The target is a peptidase inhibitor family I36 protein from Allokutzneria.

Target sequence: MRKQATVLGLTTALAAIALATPATASAAAGFEGCDTYTNGTVCARVNATSVEVRYQKTGGSTANTTFGYRYGNLYYTGPTVSIAVGKTVTKKMPLTRKPGTILQGIVASAGTEISHGLKTMYIRT

Starting antibody Fv, HC then LC, each chain numbered sequentially from its own first residue: VH: QVQLVQSGAEVKKPGSSVKVSCKASGYLSRSGLQHWVRQAPGQGLEWIGYIIPKYGSTEYNQKFKDKATITADESTNTAYMELSSLRSEDTAVYYCARGDPVNTYWGQGTLVTVSS VL: DIQMTQSPSTLSASVGDRVTITCSASSSILAAHWYQQKPGKAPKLLIYTTDYLQSGVPARFSGSGSGTEFTLTISSLQPDDFATYYCHQDMNVPYTFGQGTKVEVK

Modelled complex:
């Protein structure tokens, strides 16, 4: 399990050997909270009634990937899709906004509960 | 109106175990986190762990990993926490808590007293 | 683990006083929450995500801060406000509370 104690762009994790460069995907598409892991980068974009979670897969093998998010004390589990290396997939999921509540976008391997997935940095909504 | 109602106070001997229940009435999201928090007499609050009732997945404070077992029965909207190998330092009020930043619900607390 | 350290541990004050309680996190966190607890009662959420007032909480309560330093302020202390206050973080497991600040009658 990876801890995220730091906000404001500090790289907090070297999962095994990974070097994180979280800013790249956020700047490209209005996505934010980007965090980079061994096999890909996860980002999120928060809209009025939805959240979009984007996963750019850069390593590993083709895998069934479940999209979701954490919003305060709630976890939402969204769709599962197969993603090949070199592909970027975005999934839009419904969100009821509560002012000030913290969000993380999440991707997890199929069979892994969303709470244990790879997470964006914290996003203040 | 959501309420969390906990089982009654317990007096236990060292070495035994206790199972505290927390029943939710009213509507609560099944994807919500249900927490357990303890407060020893005259002391502050300590987070023990949570369960996500929809999934049965748990997260524990490492301090309590070998002490507490958190489970839930979604069909009855009841969460449980079992404390094993009780010692006198386990004497505390144990709270269940559930909700989100807007809706915070706490049980009334369950006093567990461990005495020789 | 992120330690939350409150100051002061005990605060003597009179009705009408401006009360300030601080909370220091051992490493940077996005936000802190504030709880009030009276003897024999469960904690009550006052402020969430640093500076959002929980529904039903009087406007004399406010919060501020960022990084490692967070503050709860009561602008004009009322009789109902004598209690113990806890800061809390739920950014990193284990989730942690400050040790508490007892606000008592001067």
């Amino acid at each position: 399990m990876r801890k995220q104690a730091t906000v404001l762009g500090l790289t907090t994790a070297l999962a095994a050997i990974a070097l994180a460069t979280p800013a790249t995907a956020s700047a490209a598409a209005g996505f934010e909270g980007c965090d980079t892991y061994t096999n890909g980068t996860v980002c999120a974009r928060v809209n009025a009634t939805s959240v979009e979670v984007r996963y750019q897969k850069t390593g590993g093998s083709t895998a069934n990937t479940t999209f979701g998010y954490r919003y305060g004390n709630l976890y939402y589990t969204g769709p599962t899709v197969s993603i090949a290396v070199g592909k970027t997939v975005t999934k839009k999921m419904p969100l009821t906004r509560k002012p000030g509540t913290i969000l993380q976008g999440i991707v997890a391997s199929a069979g892994t509960e969303i709470s244990h997935g790879l997470k964006t940095m914290y996003i203040r909504t | 109106q959501v309420q969390l109602v906990q089982s009654g106070a317990e007096v236990k001997k060292p070495g035994s175990s206790v199972k505290v229940s927390c029943k939710a009435s009213g509507y609560l999201s099944r994807s919500g986190l249900q927490h357990w928090v303890r407060q020893a007499p005259g002391q502050g609050l300590e987070w023990i762990g949570y369960i996500i009732p929809k999934y049965g997945s748990t997260e524990y404070n490492q301090k309590f990993k070998d002490k507490a077992t958190i489970t839930a029965d979604e069909s009855t909207n009841t969460a449980y926490m079992e404390l094993s190998s009780l010692r006198s330092e386990d004497t505390a009020v144990y709270y269940c808590a559930r909700g989100d930043p807007v809706n915070t619900y706490w049980g009334q607390g369950t006093l567990v007293t461990v005495s020789s | 683990d992120i330690q939350m350290t409150q100051s002061p541990s005990t605060l003597s004050a009179s009705v009408g006083d401006r009360v300030t309680i601080t909370c220091s996190a051992s490493s940077s966190i996005l936000a802190a929450h504030w709880y009030q607890q009276k003897p024999g009662k469960a904690p009550k959420l006052l402020i969430y995500t640093t500076d959002y007032l929980q529904s039903g909480v009087p406007a004399r309560f406010s919060g501020s801060g960022s990084g490692t330093e967070f503050t709860l302020t009561i602008s004009s202390l009322q009789p109902d406000d004598f209690a113990t206050y806890y800061c809390h973080q739920d950014m990193n497991v284990p989730y942690t509370f400050g040790q508490g600040t007892k606000v008592e009658v001067k």

Every structure and every verdict on binding below comes from computation; nothing here has been measured in a laboratory.

The first variant takes the starting design as the parent and carries I52Q + E59L, both in CDR-H2 of HC. In the parent, Ile52 packs against the target's Tyr75, while Glu59 only grazes His116. The pair is predicted to weaken binding, so the parent stays. Gln52 keeps just a marginal contact with Tyr75, and Leu59 has no lasting contact with the target. HC Ser31 now packs on the target's Leu74, but this does not compensate. A likely reason is that polar glutamine suits the face of Tyr75 less well than isoleucine does, though the two mutations cannot be separated here.

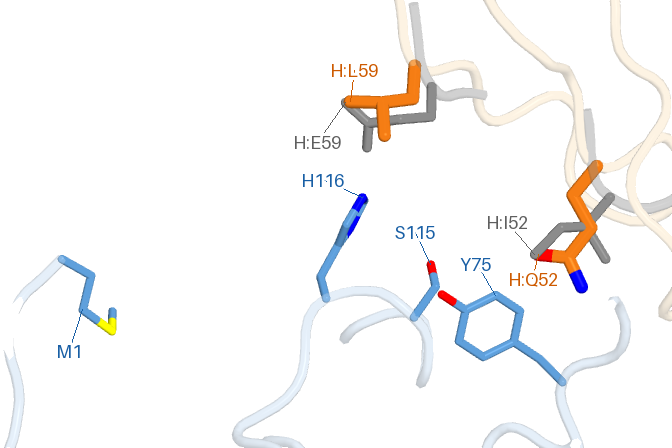
Close-up of HC I52Q and E59L, with the old side chains in gray, the new ones in orange and the target's Met1, Tyr75, Ser115 and His116 in blue. Throughout, dashed lines are the polar contacts of just the one model drawn; the description keeps to bonds found in a majority of the models.

The next variant joins HC Y50S to LC L30K. Tyr50, in CDR-H2, lies at the edge of the target's Tyr75. Leu30, in CDR-L1, does more: its side chain packs on Ile102 and Tyr122, and its backbone hydrogen-bonds to Arg124. Predicted binding is much weaker, and the parent is kept. The model finds no reliable placement for this variant, so there are no new contacts to read. Lysine would bring a positive charge close to Arg124, which may contribute, but the loss of Tyr50 could matter too.

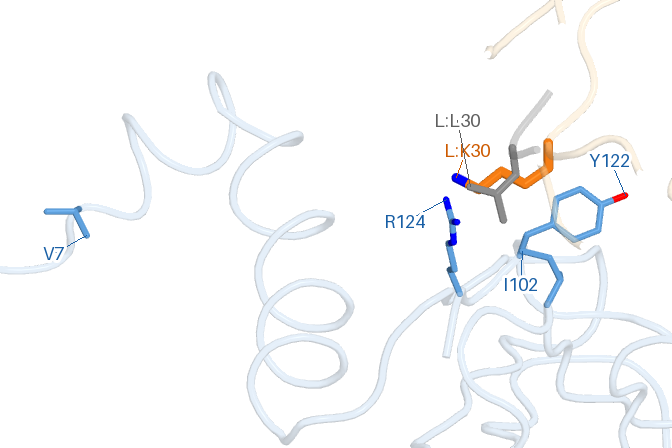
Close-up of LC L30K with the target's Val7, Ile102, Tyr122 and Arg124.

Now a single mutation, T104I, in CDR-H3 of HC. Thr104 has no steady contact with the target in the parent. The change is predicted to strengthen binding, and this variant becomes the new parent. Ile104 itself only brushes the target's Asn73, and the larger differences are in its neighbors. HC Pro101 moves its packing from Thr101 to Leu74, the backbone of HC Val102 gains a hydrogen bond to Lys98, and LC Tyr48 packs on Lys98. HC Gly99 gives up its backbone hydrogen bond to Asn73. The gain probably comes through this rearrangement, since the direct contact is so small.

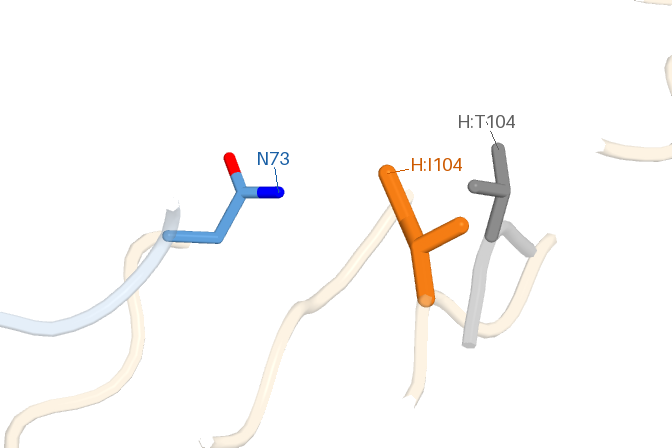
Close-up of HC T104I with the target's Asn73.

S31R in HC comes together with Y52M in LC. Ser31, in CDR-H1, packs on the target's Leu74 and holds Tyr75 with two hydrogen bonds, one between backbones and one from its side chain to the Tyr75 backbone. LC Tyr52, in CDR-L2, packs on Pro99 and Gly100. The pair gives a predicted gain in binding and is carried forward as the parent. Arg31 keeps the backbone-to-backbone bond, loses the side-chain one, and spreads its packing over Leu74, Tyr75 and Tyr76. Met52 covers the same two residues as the tyrosine did. Elsewhere, HC Tyr55 hydrogen-bonds to the backbone of Thr77, and LC Thr49 packs on Arg124. Arginine's greater reach is a plausible source of the gain, but no variant tests either mutation alone.

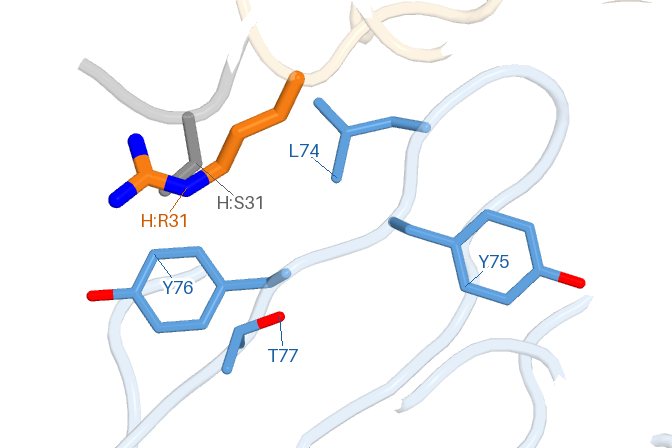
Close-up of HC S31R with the target's Leu74, Tyr75, Tyr76 and Thr77.

Two HC mutations follow, L33Q + E59S. Leu33, in CDR-H1, packs on the target's Asn73 and Tyr75 and shares a backbone-to-backbone hydrogen bond with Asn73. Glu59 now hydrogen-bonds to His116. This variant is predicted to be strongly deleterious, and the parent stands. The modelled complex is too uncertain to show what replaces the lost contacts. Swapping a greasy side chain for a polar one at position 33 may be part of the cause, but Glu59 changes as well.

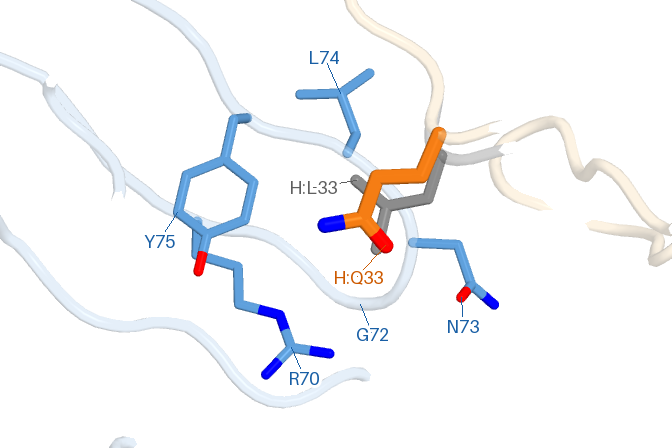
Close-up of HC L33Q, with the variant laid onto the parent's pose, and the target's Arg70, Gly72, Asn73, Leu74 and Tyr75.

Position 30 of LC returns, this time alone, as L30Y. In the current parent Leu30 packs on the target's Ile102 and Tyr122. Predicted binding is improved, and the variant becomes the parent. Tyr30 keeps both contacts and adds packing on Arg124. Nearby, LC Met52 also packs on Arg124, and LC Met91 packs on Ile102. Tyrosine is larger than leucine, and its aromatic ring can lie comfortably against both greasy and positively charged neighbors, which is a likely reason for the gain.

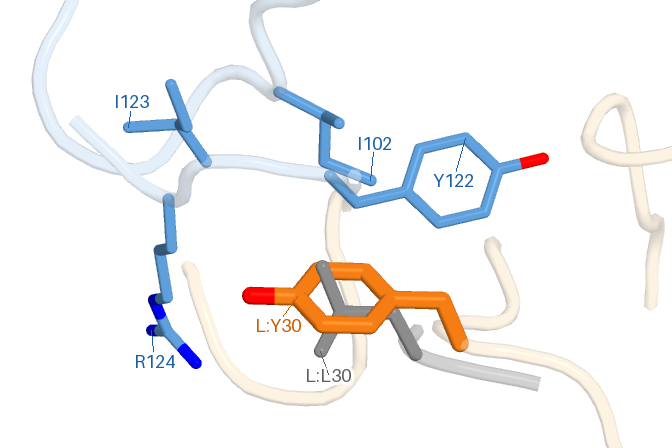
Close-up of LC L30Y with the target's Ile102, Tyr122, Ile123 and Arg124.

In CDR-H3 of HC, the mutation is G99P. Gly99 makes only a slight contact with the target's Asn73. Even so, predicted binding falls sharply, and the parent is retained. No dependable pose emerges. The lost contact is too small to account for this; more likely, the bulkier and stiffer proline does not fit the loop's shape.

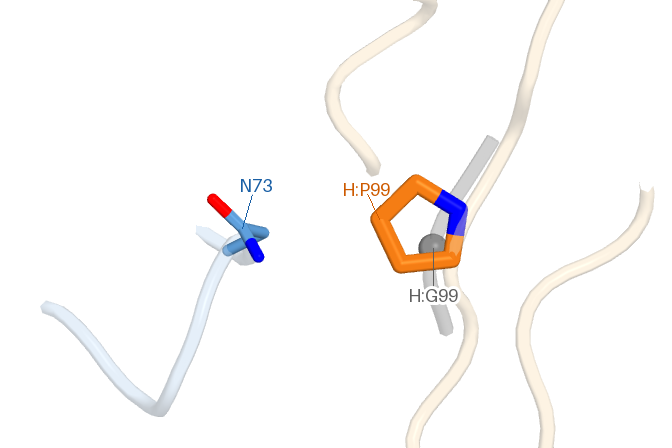
Close-up of HC G99P with the target's Asn73.

HC L33H revisits the CDR-H1 leucine, which still packs on Asn73 and Tyr75 and pairs with Asn73 through the backbone. The result is a large predicted loss, and the parent remains. Once more the model cannot place the variant with any confidence. Here the mutation is on its own, so the loss belongs to position 33. Histidine has an aromatic ring but is more polar than leucine, which may be what this spot tolerates poorly.

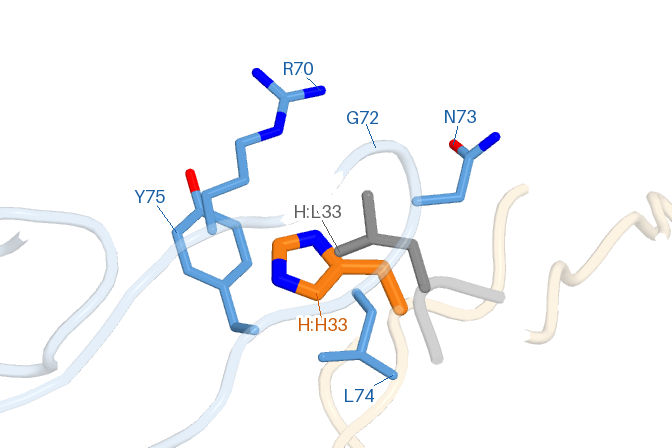
Close-up of HC L33H, with the variant laid onto the parent's pose, and the target's Arg70, Gly72, Asn73, Leu74 and Tyr75.

The next pair is HC P101D + LC Y30M. Pro101, in CDR-H3, packs on the target's Leu74 and Thr96; Tyr30 packs on Ile102, Tyr122 and Arg124. Together they are predicted to weaken binding severely, so the parent is unchanged. Asp101 does form a salt bridge with Lys98, and Met30 touches the same three residues as the tyrosine. HC Tyr55 also picks up contacts with Tyr75 and Ile114. Against that, HC Leu33 no longer packs on Asn73, HC His35 loses its hydrogen bond to Asn73, and the Val102 backbone lets go of Lys98. One reading is that the new charge pair costs more in neighboring contacts than it returns, though Y30M may share the blame.

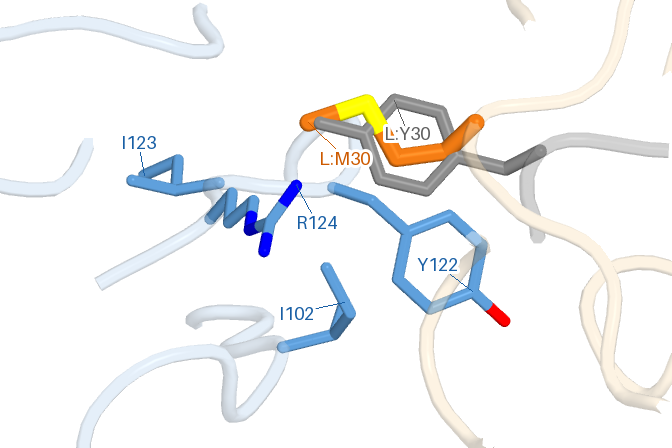
Close-up of LC Y30M with the target's Ile102, Tyr122, Ile123 and Arg124.

E59S in HC now stands alone. Glu59 hydrogen-bonds to the target's His116. Predicted binding is far weaker, and the parent holds its place. Ser59 still packs on His116 but without the hydrogen bond, and the whole binder shifts on the target. HC Ser29 reaches Leu74, and LC Tyr30 finds Asp35 and Met121, while His35, Pro101 and Val102 of HC lose their contacts with Asn73, Thr96 and Lys98. Serine is shorter than glutamate and carries no charge, which probably explains the lost bond to His116.

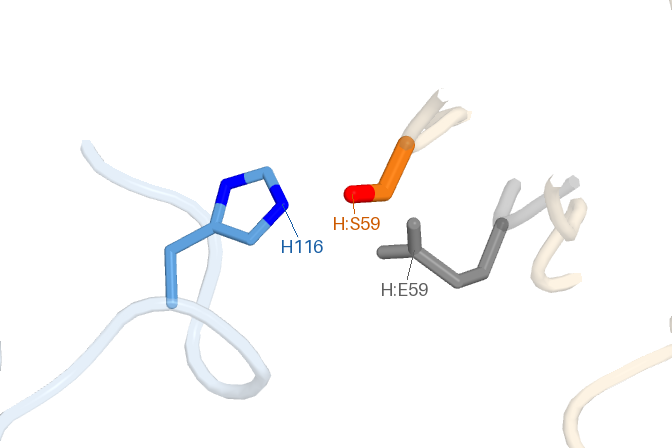
Close-up of HC E59S with the target's His116.

G32L places a larger side chain in CDR-H1 of HC, where Gly32 sits at the margin of Asn73 and Leu74. The mutation is predicted to be deleterious, and the parent is kept. Leu32 does pack on Leu74, but HC Pro101 loses its packing on both Leu74 and Thr96, and the Val102 backbone loses Lys98. The likely explanation is crowding: leucine takes up room beside Leu74 that Pro101 had been using.

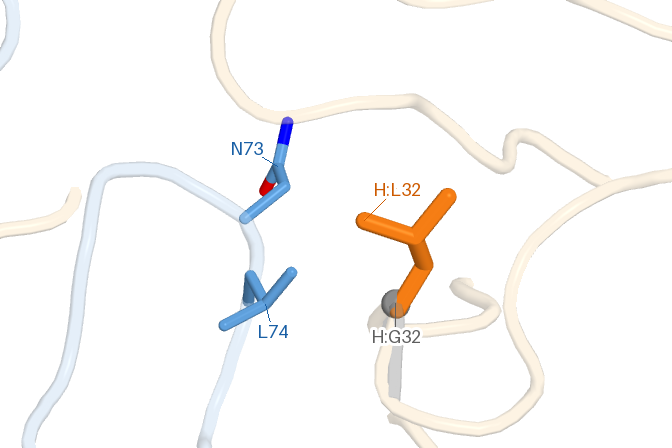
Close-up of HC G32L with the target's Asn73 and Leu74.

At HC position 59, the mutation is now E59R, again replacing the glutamate that hydrogen-bonds to His116. The variant shows a large predicted loss, leaving the parent in place. Arg59 packs on His116 without a hydrogen bond, and the binder shifts, with the same contacts gained and lost elsewhere as with E59S. Arginine is long enough to reach, so size alone is not the issue; the missing negative charge is the feature both variants share.

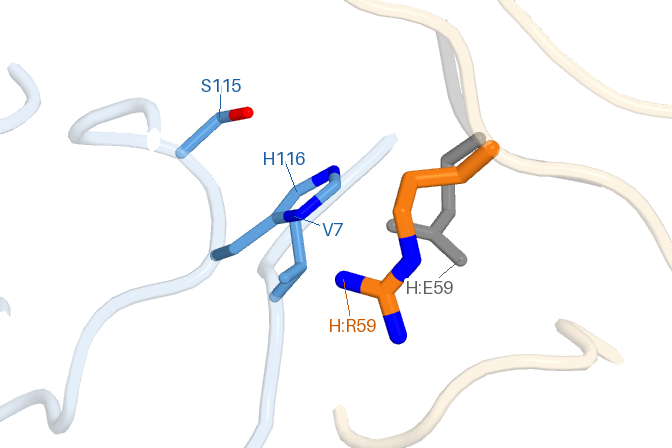
Close-up of HC E59R, with the old binder laid onto the new pose, and the target's Val7, Ser115 and His116.

LC Y95F, in CDR-L3, removes only a hydroxyl group. Tyr95 hydrogen-bonds to the target's Arg70. Predicted binding is essentially unchanged, and the parent is not replaced. Phe95 merely skims Arg70. The lost bond may matter little because LC Asp90 also holds Arg70, through a salt bridge.

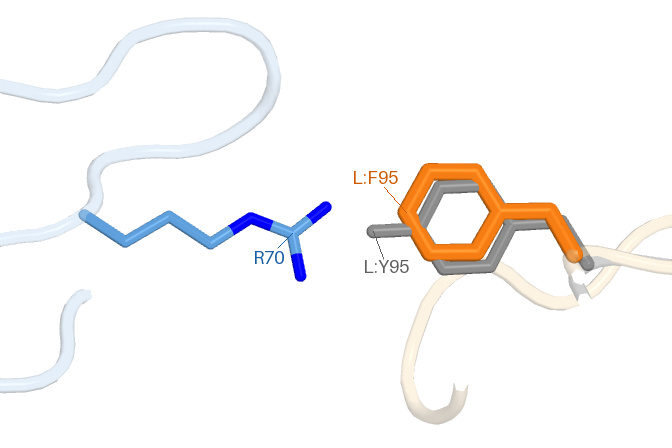
Close-up of LC Y95F with the target's Arg70.

In CDR-L2 of LC, the mutation is T49R. Thr49 hydrogen-bonds to the backbone of Gly100 and packs on Gly100, Ile102 and Arg124. Predicted binding is drastically reduced, and the parent stays. The model offers no trustworthy arrangement. Arginine is much bulkier than threonine and would set a second positive charge near Arg124, a probable source of trouble.

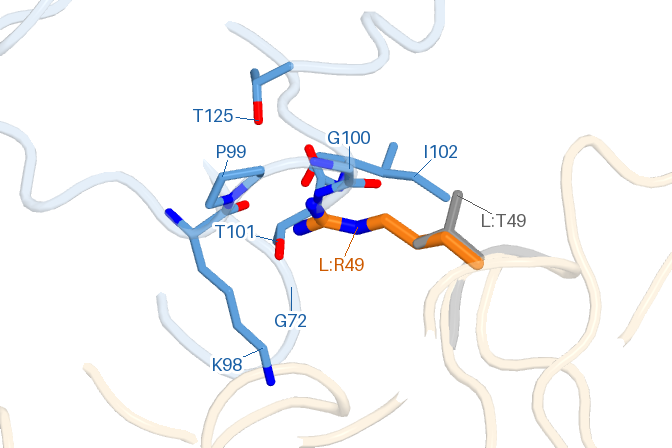
Close-up of LC T49R, with the variant laid onto the parent's pose, and the target's Gly72, Lys98, Pro99, Gly100, Thr101, Ile102 and Thr125.

L33T tries threonine at the same CDR-H1 position of HC, where leucine packs on Asn73 and Tyr75. It is predicted to be strongly deleterious, so the parent carries on. The predicted pose is again unreliable. Threonine is smaller and more polar than leucine; the polarity is what it has in common with glutamine and histidine.

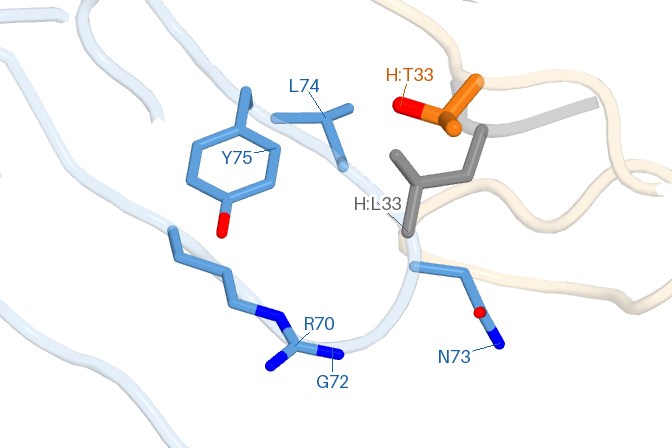
Close-up of HC L33T, with the variant laid onto the parent's pose, and the target's Arg70, Gly72, Asn73, Leu74 and Tyr75.

Two LC mutations come together, Y48F + D90N. Tyr48, a framework residue, packs on Lys98 and Gly100 and hydrogen-bonds to the backbone of Pro99. Asp90, in CDR-L3, binds Arg70 through a backbone hydrogen bond and a salt bridge. The variant has much weaker predicted binding, and the parent survives. Phe48 has no steady contact with the target, Asn90 keeps only the backbone bond, and the binder shifts. HC Arg31, His35 and Pro101 lose contacts with Leu74, Asn73 and Thr96. Losing the negative charge opposite Arg70 is a likely contributor, but the two mutations are not separated.

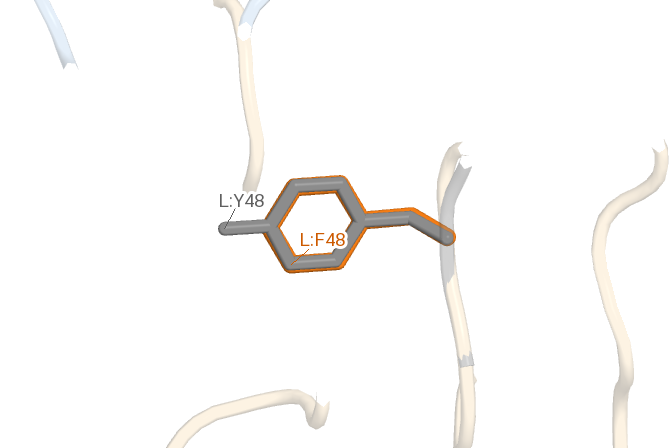
Close-up of LC Y48F, with the old binder laid onto the new pose and no target residue close enough to be drawn.

The overall best is the variant that introduced LC L30Y. It carries HC S31R + T104I and LC L30Y + Y52M, and its predicted binding is far stronger than that of the starting design.

Best design, HC then LC: VH: QVQLVQSGAEVKKPGSSVKVSCKASGYLSRRGLQHWVRQAPGQGLEWIGYIIPKYGSTEYNQKFKDKATITADESTNTAYMELSSLRSEDTAVYYCARGDPVNIYWGQGTLVTVSS VL: DIQMTQSPSTLSASVGDRVTITCSASSSIYAAHWYQQKPGKAPKLLIYTTDMLQSGVPARFSGSGSGTEFTLTISSLQPDDFATYYCHQDMNVPYTFGQGTKVEVK

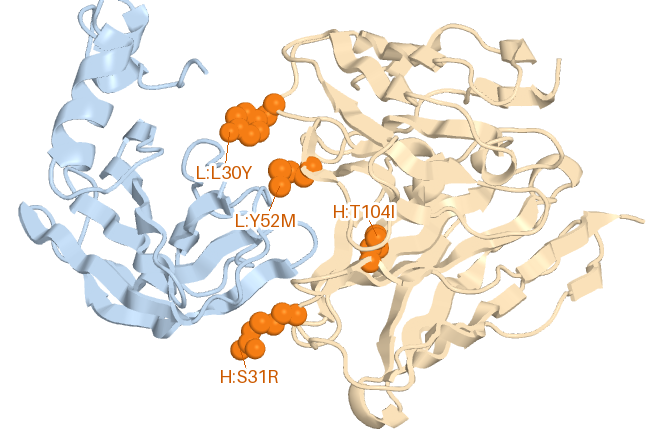
The whole final complex, with the target in pale blue, the binder in pale orange and the side chains that differ from the start shown as orange spheres.

For this target, the predictions favor a greasy side chain at HC 33, against Asn73 and Tyr75; glutamine, histidine and threonine all fare badly there. They favor glutamate at HC 59, facing His116, since serine and arginine each fail alone. At LC 30, tyrosine beats leucine beside Ile102, Tyr122 and Arg124; lysine and methionine appear only in losing pairs, so their own effects remain open. LC 49 favors a small residue, and HC 32 and 99 favor glycine. Isoleucine at HC 104 helps, apparently by resettling its neighbors. Arginine at HC 31 and methionine at LC 52 are favored as a pair. Keeping Ile52 and Pro101 in HC, and Tyr48 and Asp90 in LC, looks prudent, though each was changed only alongside another residue. The hydroxyl of LC Tyr95 seems dispensable. Above all, the predictions warn against adding positive charge near Arg124, and against buying one new contact, as G32L does, at the expense of the contacts around it.